Target, an 8-oxo-dGTP diphosphatase from candidate-phyla bacteria (possibly one domain of it): MSDQIDISKLHSVIVNAVVEKDGKILISQRSFDEGHEGGKWTIPGGKIDKTERNIFNIVEKTCAREVDEKTGIKIKEDVQLITNNTFIRSNGQHVIALICLCHWESGEALTLKDTIGVK

Starting binder, a nanobody: QVQLVESGGGLVQPGGSLRLSCAASGFTISNAAMGWYRQAPGKQRELVARFNPFFGIYYADSVKGRFTISGDNAKNTVYLQMNSLKPEDTAVYYCNALNIFGPYLSDVEDYWGQGTQVTVSS

The two are predicted to dock like this:
Amino acid sequence: MSDQIDISKLHSVIVNAVVEKDGKILISQRSFDEGHEGGKWTIPGGKIDKTERNIFNIVEKTCAREVDEKTGIKIKEDVQLITNNTFIRSNGQHVIALICLCHWESGEALTLKDTIGVK
Amino acid sequence: QVQLVESGGGLVQPGGSLRLSCAASGFTISNAAMGWYRQAPGKQRELVARFNPFFGIYYADSVKGRFTISGDNAKNTVYLQMNSLKPEDTAVYYCNALNIFGPYLSDVEDYWGQGTQVTVSS
């Protein structure tokens, strides 16, 4: 009996944080060192944080963490799910993306390890 | 190939009106955050108005109540109606598209038109 997990039957959940400031939208540039997709501009985002039990507001917390890690910007607590999308990665993994409206609170964009430009 | 082509600029007297047009090709405007920026000589480019399908419409404080952004999806064209023009509105106006809502996440592309001159003579 095979113990292998069929990745094509798994869903990954990610968030994308559309950070608004005065009509502008925060985008960041992927590192050129990332092989494929290096250098492309994207909306900050990443996998939902793994948690122990009994954590409320994981979507909001993940948005705040991803934006902070990639750009140095802090967002306000009011995060709103505005839409969702699905796609399939090249390895067959299904992805559900939660696209959230976020609002800038403080900070200026920085170049961080997996991010080489911000706008 | 994405193109943004602005038109409708010109010379106008204070208090006058102009309507700028931005004809888009190579993408559908309903899938993008469309905006108008302006840049006066010696100044930084500033966002004047932006339509975002999720967030609605933004206007800079300096133009609220005087300028209106609108779109015509059938013509794939965005407009900026500029009323009650002032000498400080003199600038090159640029159409901008931020294409963030395609069929896949995040291959965000930022497109600019060539600009159209608006001059408000005092």

The site lay mostly on the target's strands, where hydrophobic residues such as Val18, Ile25, Ile82 and Leu101 sat near a loop bearing Asp22 and Gly23. The binder's CDR2 loop covered this area, while its CDR3 reached target Trp41, Ile43 and Lys119. Numbering runs sequentially along each chain, without an antibody scheme.

All structures and binding outcomes here were predicted by computer, and none was measured. Each step was compared with the parent, the best design up to that point. Swapped residues are always the binder's, and the residues they touch are the target's.

## Step 1: Phe55Leu + Pro103Arg

Phe55 in CDR2 lay against target Val18, Glu20, Ile25 and Leu101, while Pro103 in CDR3 only grazed Asn85. The variant ranked far lower and was dropped. It could not be placed on the target with confidence, so there were no reliable contacts to show which swap did the damage.

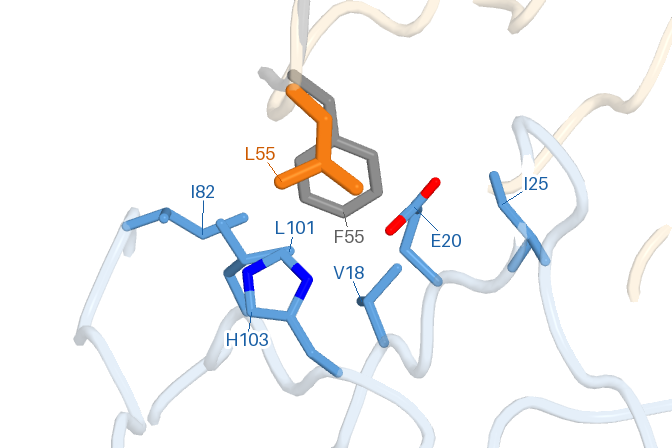
Phe55Leu, overlaid on the parent's pose near Val18, Glu20, Ile25 and Leu101, with the old side chain gray, the new one orange and target residues blue. These views use one predicted model apiece and draw its polar contacts as dashes; some don't hold up in repeat predictions, and the text doesn't count them.

## Step 2: Asn52Tyr + Tyr104Phe

Asn52 in CDR2 brushed target Ile25, and Tyr104 in CDR3 brushed Phe87. This pair ranked higher and became the parent. Tyr52 packed against Gly23 and Ile25 and hydrogen-bonded to the Gly23 backbone, while Phe104 settled on Phe87. Better nonpolar packing may have outweighed the losses elsewhere, which included binder Arg50's bond to Gly23 and binder Asp110's salt bridge with Lys119.

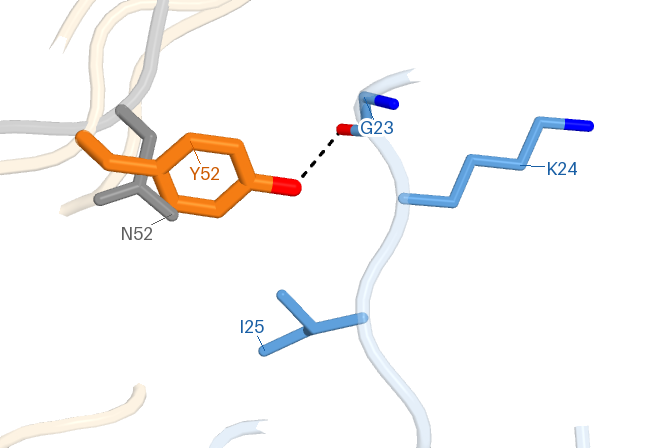
Asn52Tyr beside target Gly23, Lys24 and Ile25.

## Step 3: Pro53Asn + Phe54Arg + Gly56Ile

Of these CDR2 residues, only Phe54 had a steady contact, with target Thr83. The result ranked far higher, and all three swaps were carried forward.

The binder shifted its pose. Asn53 hydrogen-bonded to the backbone of Ile82, Tyr52 moved onto Val18 and Ile82, and Arg50 regained its bond to Gly23. Arg54 and Ile56 had no steady partners. Replacing proline and glycine changes the shapes a loop can adopt, so the gain may have come from reseating CDR2 as a whole.

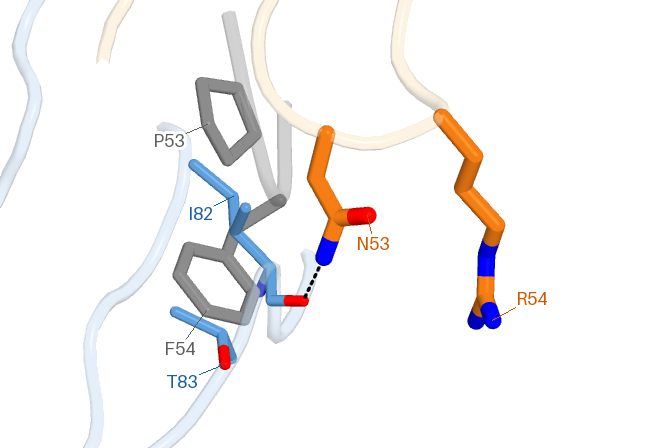
Phe54Arg and Pro53Asn near target Ile82 and Thr83, with the old binder overlaid on the new pose.

## Step 4: Asn53Thr + Phe55Val + Pro103Val

In the new parent, Asn53 bonded to target Ile82, Phe55 covered Gln80, Leu81 and Ile82, and Pro103 touched Ile14, Phe87 and Ala97. The ranking hardly moved, and the parent stayed. Thr53 traded the bond for packing on Thr83, Val55 kept only Ile82, and Val103 grazed Asn16. Binder Phe101 gained Asn85, perhaps offsetting some losses.

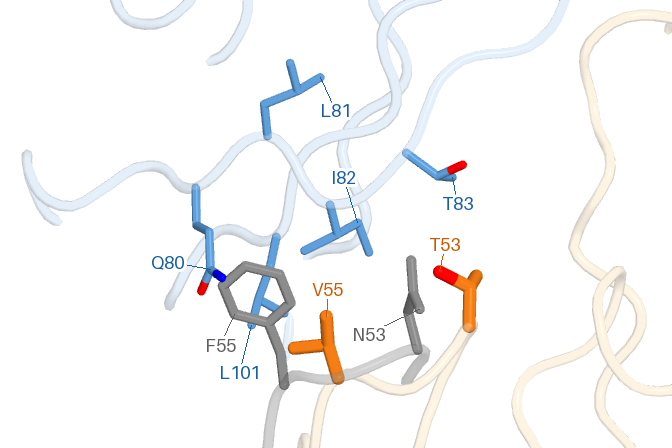
Phe55Val and Asn53Thr along target Gln80, Leu81, Ile82 and Thr83.

## Step 5: Ile100Phe + Asp107Arg

In CDR3, Ile100 packed on target Val18 and Ile43, while Asp107 lay against Lys40 and bonded to the Trp41 backbone. The variant ranked level with the parent and was not kept. Phe100 retained only Ile43, and Arg107 put a positive charge near the positive Lys40. New packing by binder Arg50 and Leu105 may have compensated.

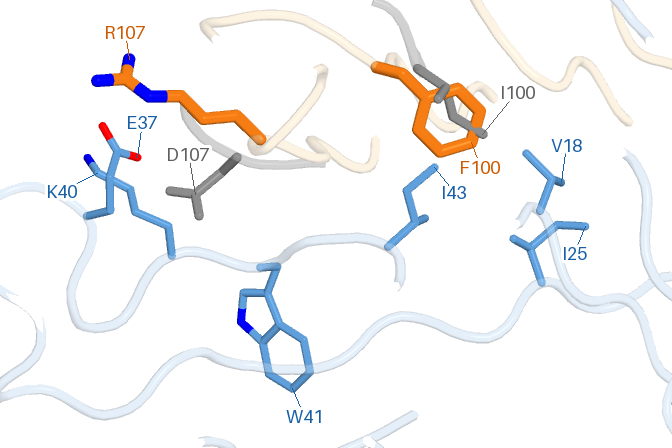
Ile100Phe and Asp107Arg among target Val18, Lys40, Trp41 and Ile43.

## Step 6: Gly102Val + Ser106Asn

Gly102 skimmed target Asn16 and Thr42, and Ser106 skimmed Glu37, Lys40 and Trp41. Again the ranking was about the same, leaving the parent in place. Val102 found no steady partner and Asn106 only grazed Trp41, suggesting that these CDR3 positions had little to gain or lose from such swaps.

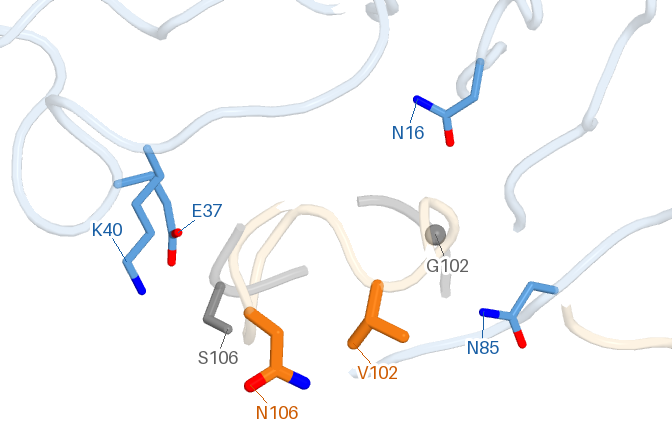
Ser106Asn and Gly102Val near target Asn16, Glu37, Lys40 and Asn85.

## Step 7: Phe55Met + Leu98Pro

Phe55 rested on target Gln80 through Ile82, and Leu98 in CDR3 on Ile25 and Lys119. The pair ranked lower and was discarded. Met55 still packed well, but Pro98 lost contact, the pose shifted, and binder Val108 gave up its packing on Ile27 and Thr42 and its backbone bond with Trp41. Proline restricts the backbone and may have misdirected CDR3.

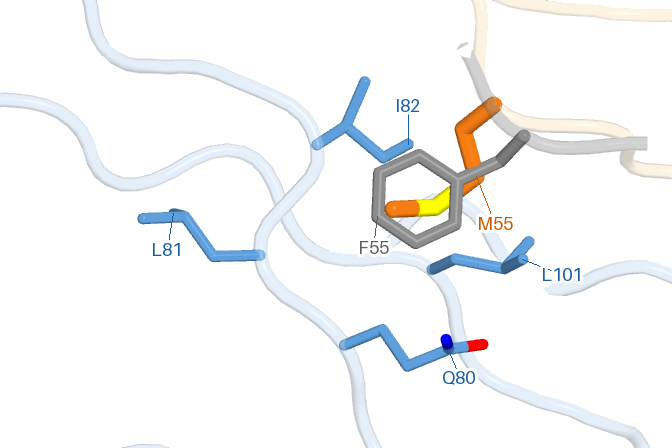
Phe55Met against target Gln80, Leu81, Ile82 and Leu101.

## Step 8: Tyr52Asn + Phe104Tyr + Leu105Ile

Tyr52 packed on target Val18, Ile82 and Ile99, Phe104 met Phe87, and Leu105 lightly touched Glu37 and Lys40. This combination ranked below the parent, which was retained. Asn52 barely reached Ile82 and Tyr104 lost its contact, although Ile105 picked up Asn16 and Phe87. As the first two swaps reversed step 2, the result supported a preference for more hydrophobic side chains at one or both positions.

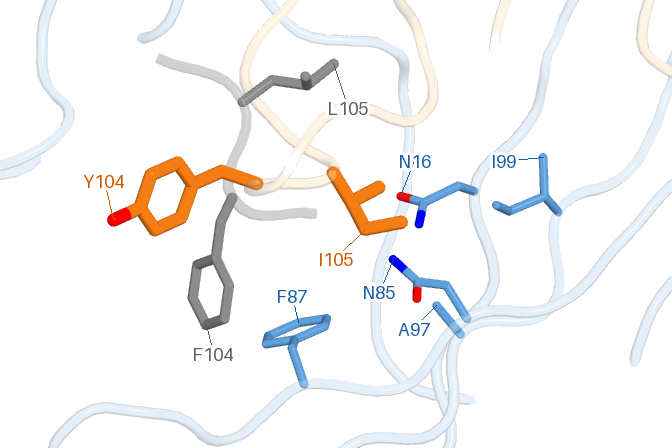
Leu105Ile and Phe104Tyr near target Asn16, Phe87 and Ile99, with the old binder overlaid on the new pose.

## Step 9: Ile57Thr + Ser106Gly

Ile57 in CDR2 packed against target Glu20 and Leu101, whereas Ser106 sat loosely by Glu37, Lys40 and Trp41. The variant ranked lower and was set aside. In a shifted pose, Gly106 made a backbone hydrogen bond with Ile43, but Thr57 had no steady contact and binder Tyr52 left Val18. The smaller, more polar threonine was probably a poor cover for Leu101.

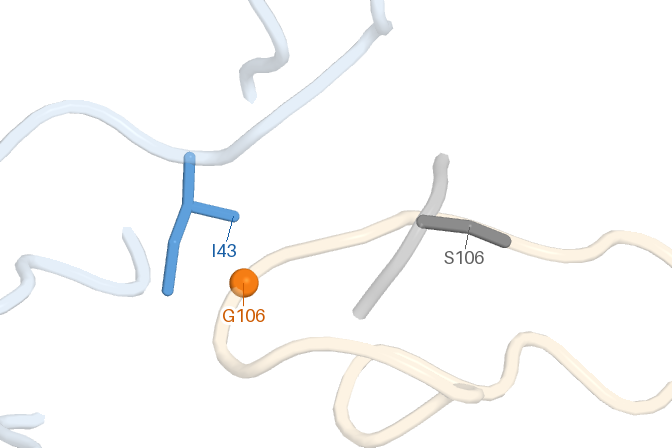
Ser106Gly beside target Ile43, with the old binder overlaid on the new pose.

## Step 10: Phe55Val + Tyr58Pro

Phe55 lay on the target's Ile82 strand, and Tyr58, also in CDR2, on Asp22 and Gly23. The design ranked far lower and went no further. Pro58 lost the loop, Val55 made only glancing contacts, and binder Val108 lost its bond with Trp41. Since Val55 was tolerated in step 4, the likelier cause was proline, which lacks a backbone NH and can disrupt the binder's own strand pairing.

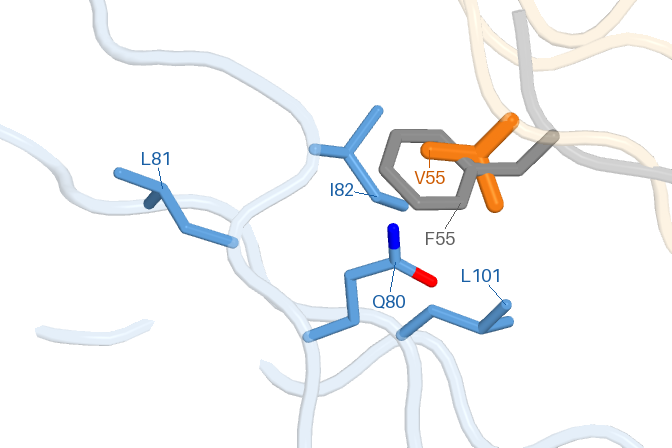
Phe55Val facing target Gln80, Leu81, Ile82 and Leu101.

## Step 11: Asp107Tyr + Val108Glu

Both CDR3 residues hydrogen-bonded to the backbone of target Trp41, with Asp107 also touching Lys40 and Val108 packing on Ile27 and Thr42. Swapping them ranked lower, so the parent stood. Tyr107 took over contacts with Ile27 and Trp41, but Glu108 held nothing, and binder Tyr52 and Ile57 lost packing. A charged glutamate plausibly suited the nonpolar Ile27 surface poorly.

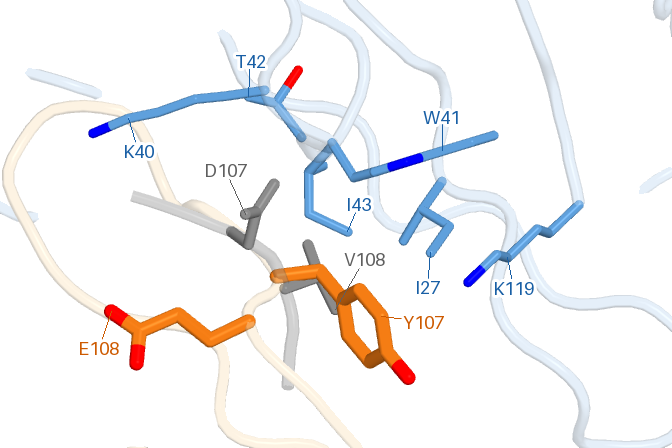
Asp107Tyr and Val108Glu by target Ile27, Lys40, Trp41 and Thr42.

## Step 12: Phe55Trp + Tyr58Leu + Asp107Gly

Phe55 covered target Gln80 through Ile82, Tyr58 covered Asp22 and Gly23, and Asp107 held Lys40 and Trp41. The trio ranked far lower and was rejected. Trp55 and Leu58 kept most of the old packing, while Gly107 lost the hydrogen bond and binder Tyr52 left Val18. These contacts did not explain so large a drop, especially as Asp107 had been replaced harmlessly in step 5.

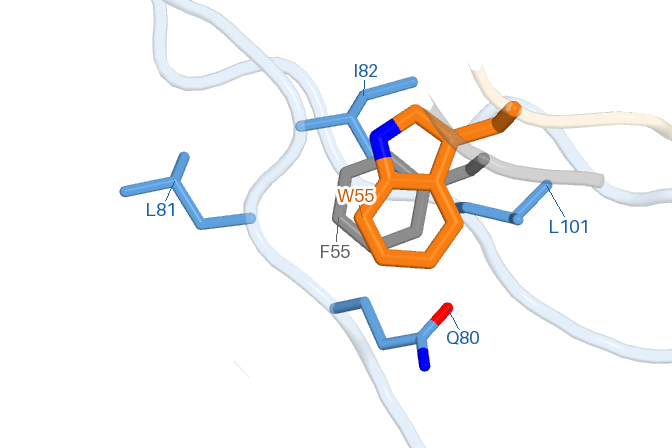
Phe55Trp next to target Gln80, Leu81, Ile82 and Leu101.

## Step 13: Asn53Thr + Ile100Leu + Ser106Gly

Asn53 bonded to target Ile82, Ile100 spanned Val18 and Ile43, and Ser106 brushed the Lys40 region. The ranking was essentially unchanged, and none of the swaps was kept. Thr53 again packed on Thr83, Leu100 preserved both contacts, and Gly106 stayed peripheral. The tolerance of Gly106 here pointed toward Ile57Thr as the trouble in step 9.

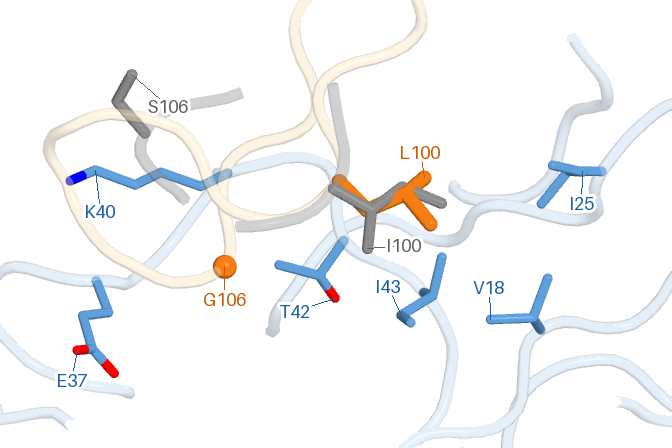
Ile100Leu and Ser106Gly near target Val18, Lys40, Thr42 and Ile43.

## Step 14: Phe55Tyr + Ile100Val + Phe104Leu

Phe55 touched target Gln80 through Ile82, Ile100 touched Val18 and Ile43, and Phe104 touched Phe87. This variant ranked alongside the parent without replacing it. Tyr55 kept Gln80 and Ile82, the shorter Val100 reached only Ile43, and Leu104 still met Phe87. Position 104 apparently did not need an aromatic ring.

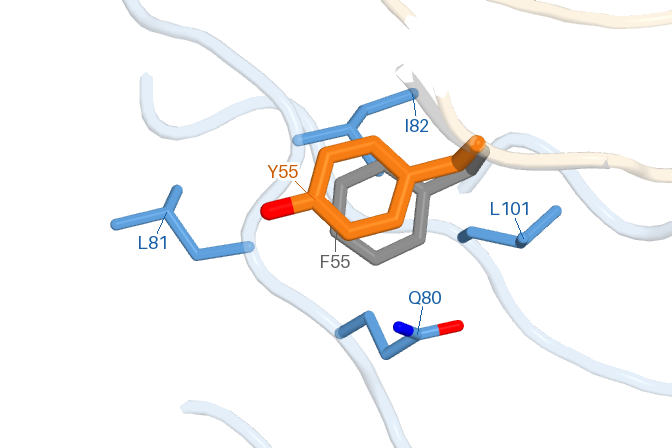
Phe55Tyr beside target Gln80, Leu81, Ile82 and Leu101.

## Step 15: Phe55Val + Ile100Leu

Phe55 packed along the target's Ile82 strand, and Ile100 against Val18 and Ile43. The pair ranked higher and became the parent. Val55 kept Ile82, Leu100 kept both partners, and the binder's framework Tyr37 gained Lys24, though Tyr52 left Val18. The contacts offered no clear explanation. Each swap had appeared with other partners without a gain, so neither could take the credit alone.

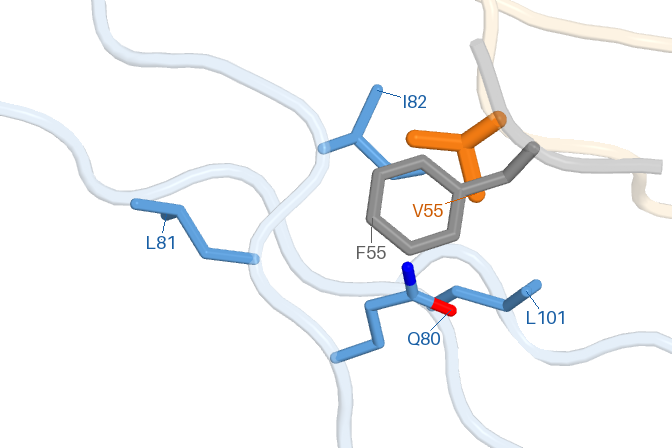
Phe55Val near target Gln80, Leu81, Ile82 and Leu101.

## What the target wants

The best design overall came from step 15 and ranked far higher than the start, with a confidently predicted interface. It carried Asn52Tyr + Pro53Asn + Phe54Arg + Phe55Val + Gly56Ile + Ile100Leu + Tyr104Phe.

Final binder: QVQLVESGGGLVQPGGSLRLSCAASGFTISNAAMGWYRQAPGKQRELVARFYNRVIIYYADSVKGRFTISGDNAKNTVYLQMNSLKPEDTAVYYCNALNLFGPFLSDVEDYWGQGTQVTVSS

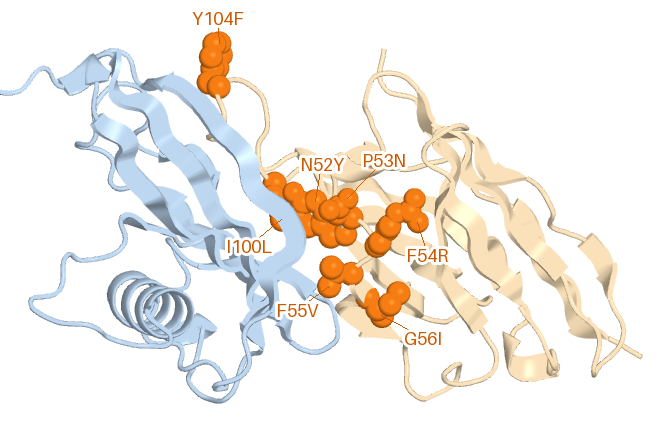
The final complex, with the target pale blue, the binder pale orange and side chains that differ from the start as orange spheres.

In CDR2, the predictions favored Tyr52 and hydrophobic Val55 against target Ile82, with a small polar residue at 53 beside Ile82 and Thr83. They also favored Ile57 on Leu101, and Tyr58 and Arg50 at the Gly23 loop.

In CDR3, they favored nonpolar side chains: Leu98 on target Ile25, Leu100 on Val18 and Ile43, and Phe101 near Ile43 and Ile99. Position 104 accepted phenylalanine or leucine, though in the final model Leu105 covered Phe87. Val108 packed on Ile27 while pairing its backbone with Trp41, and acidic Asp110 met Lys119.

The changes to avoid were proline at binder positions 58 or 98, small polar residues at 52 or 57, and glutamate at 108. Because swaps always came in groups, each of these preferences remained an inference about predicted binding.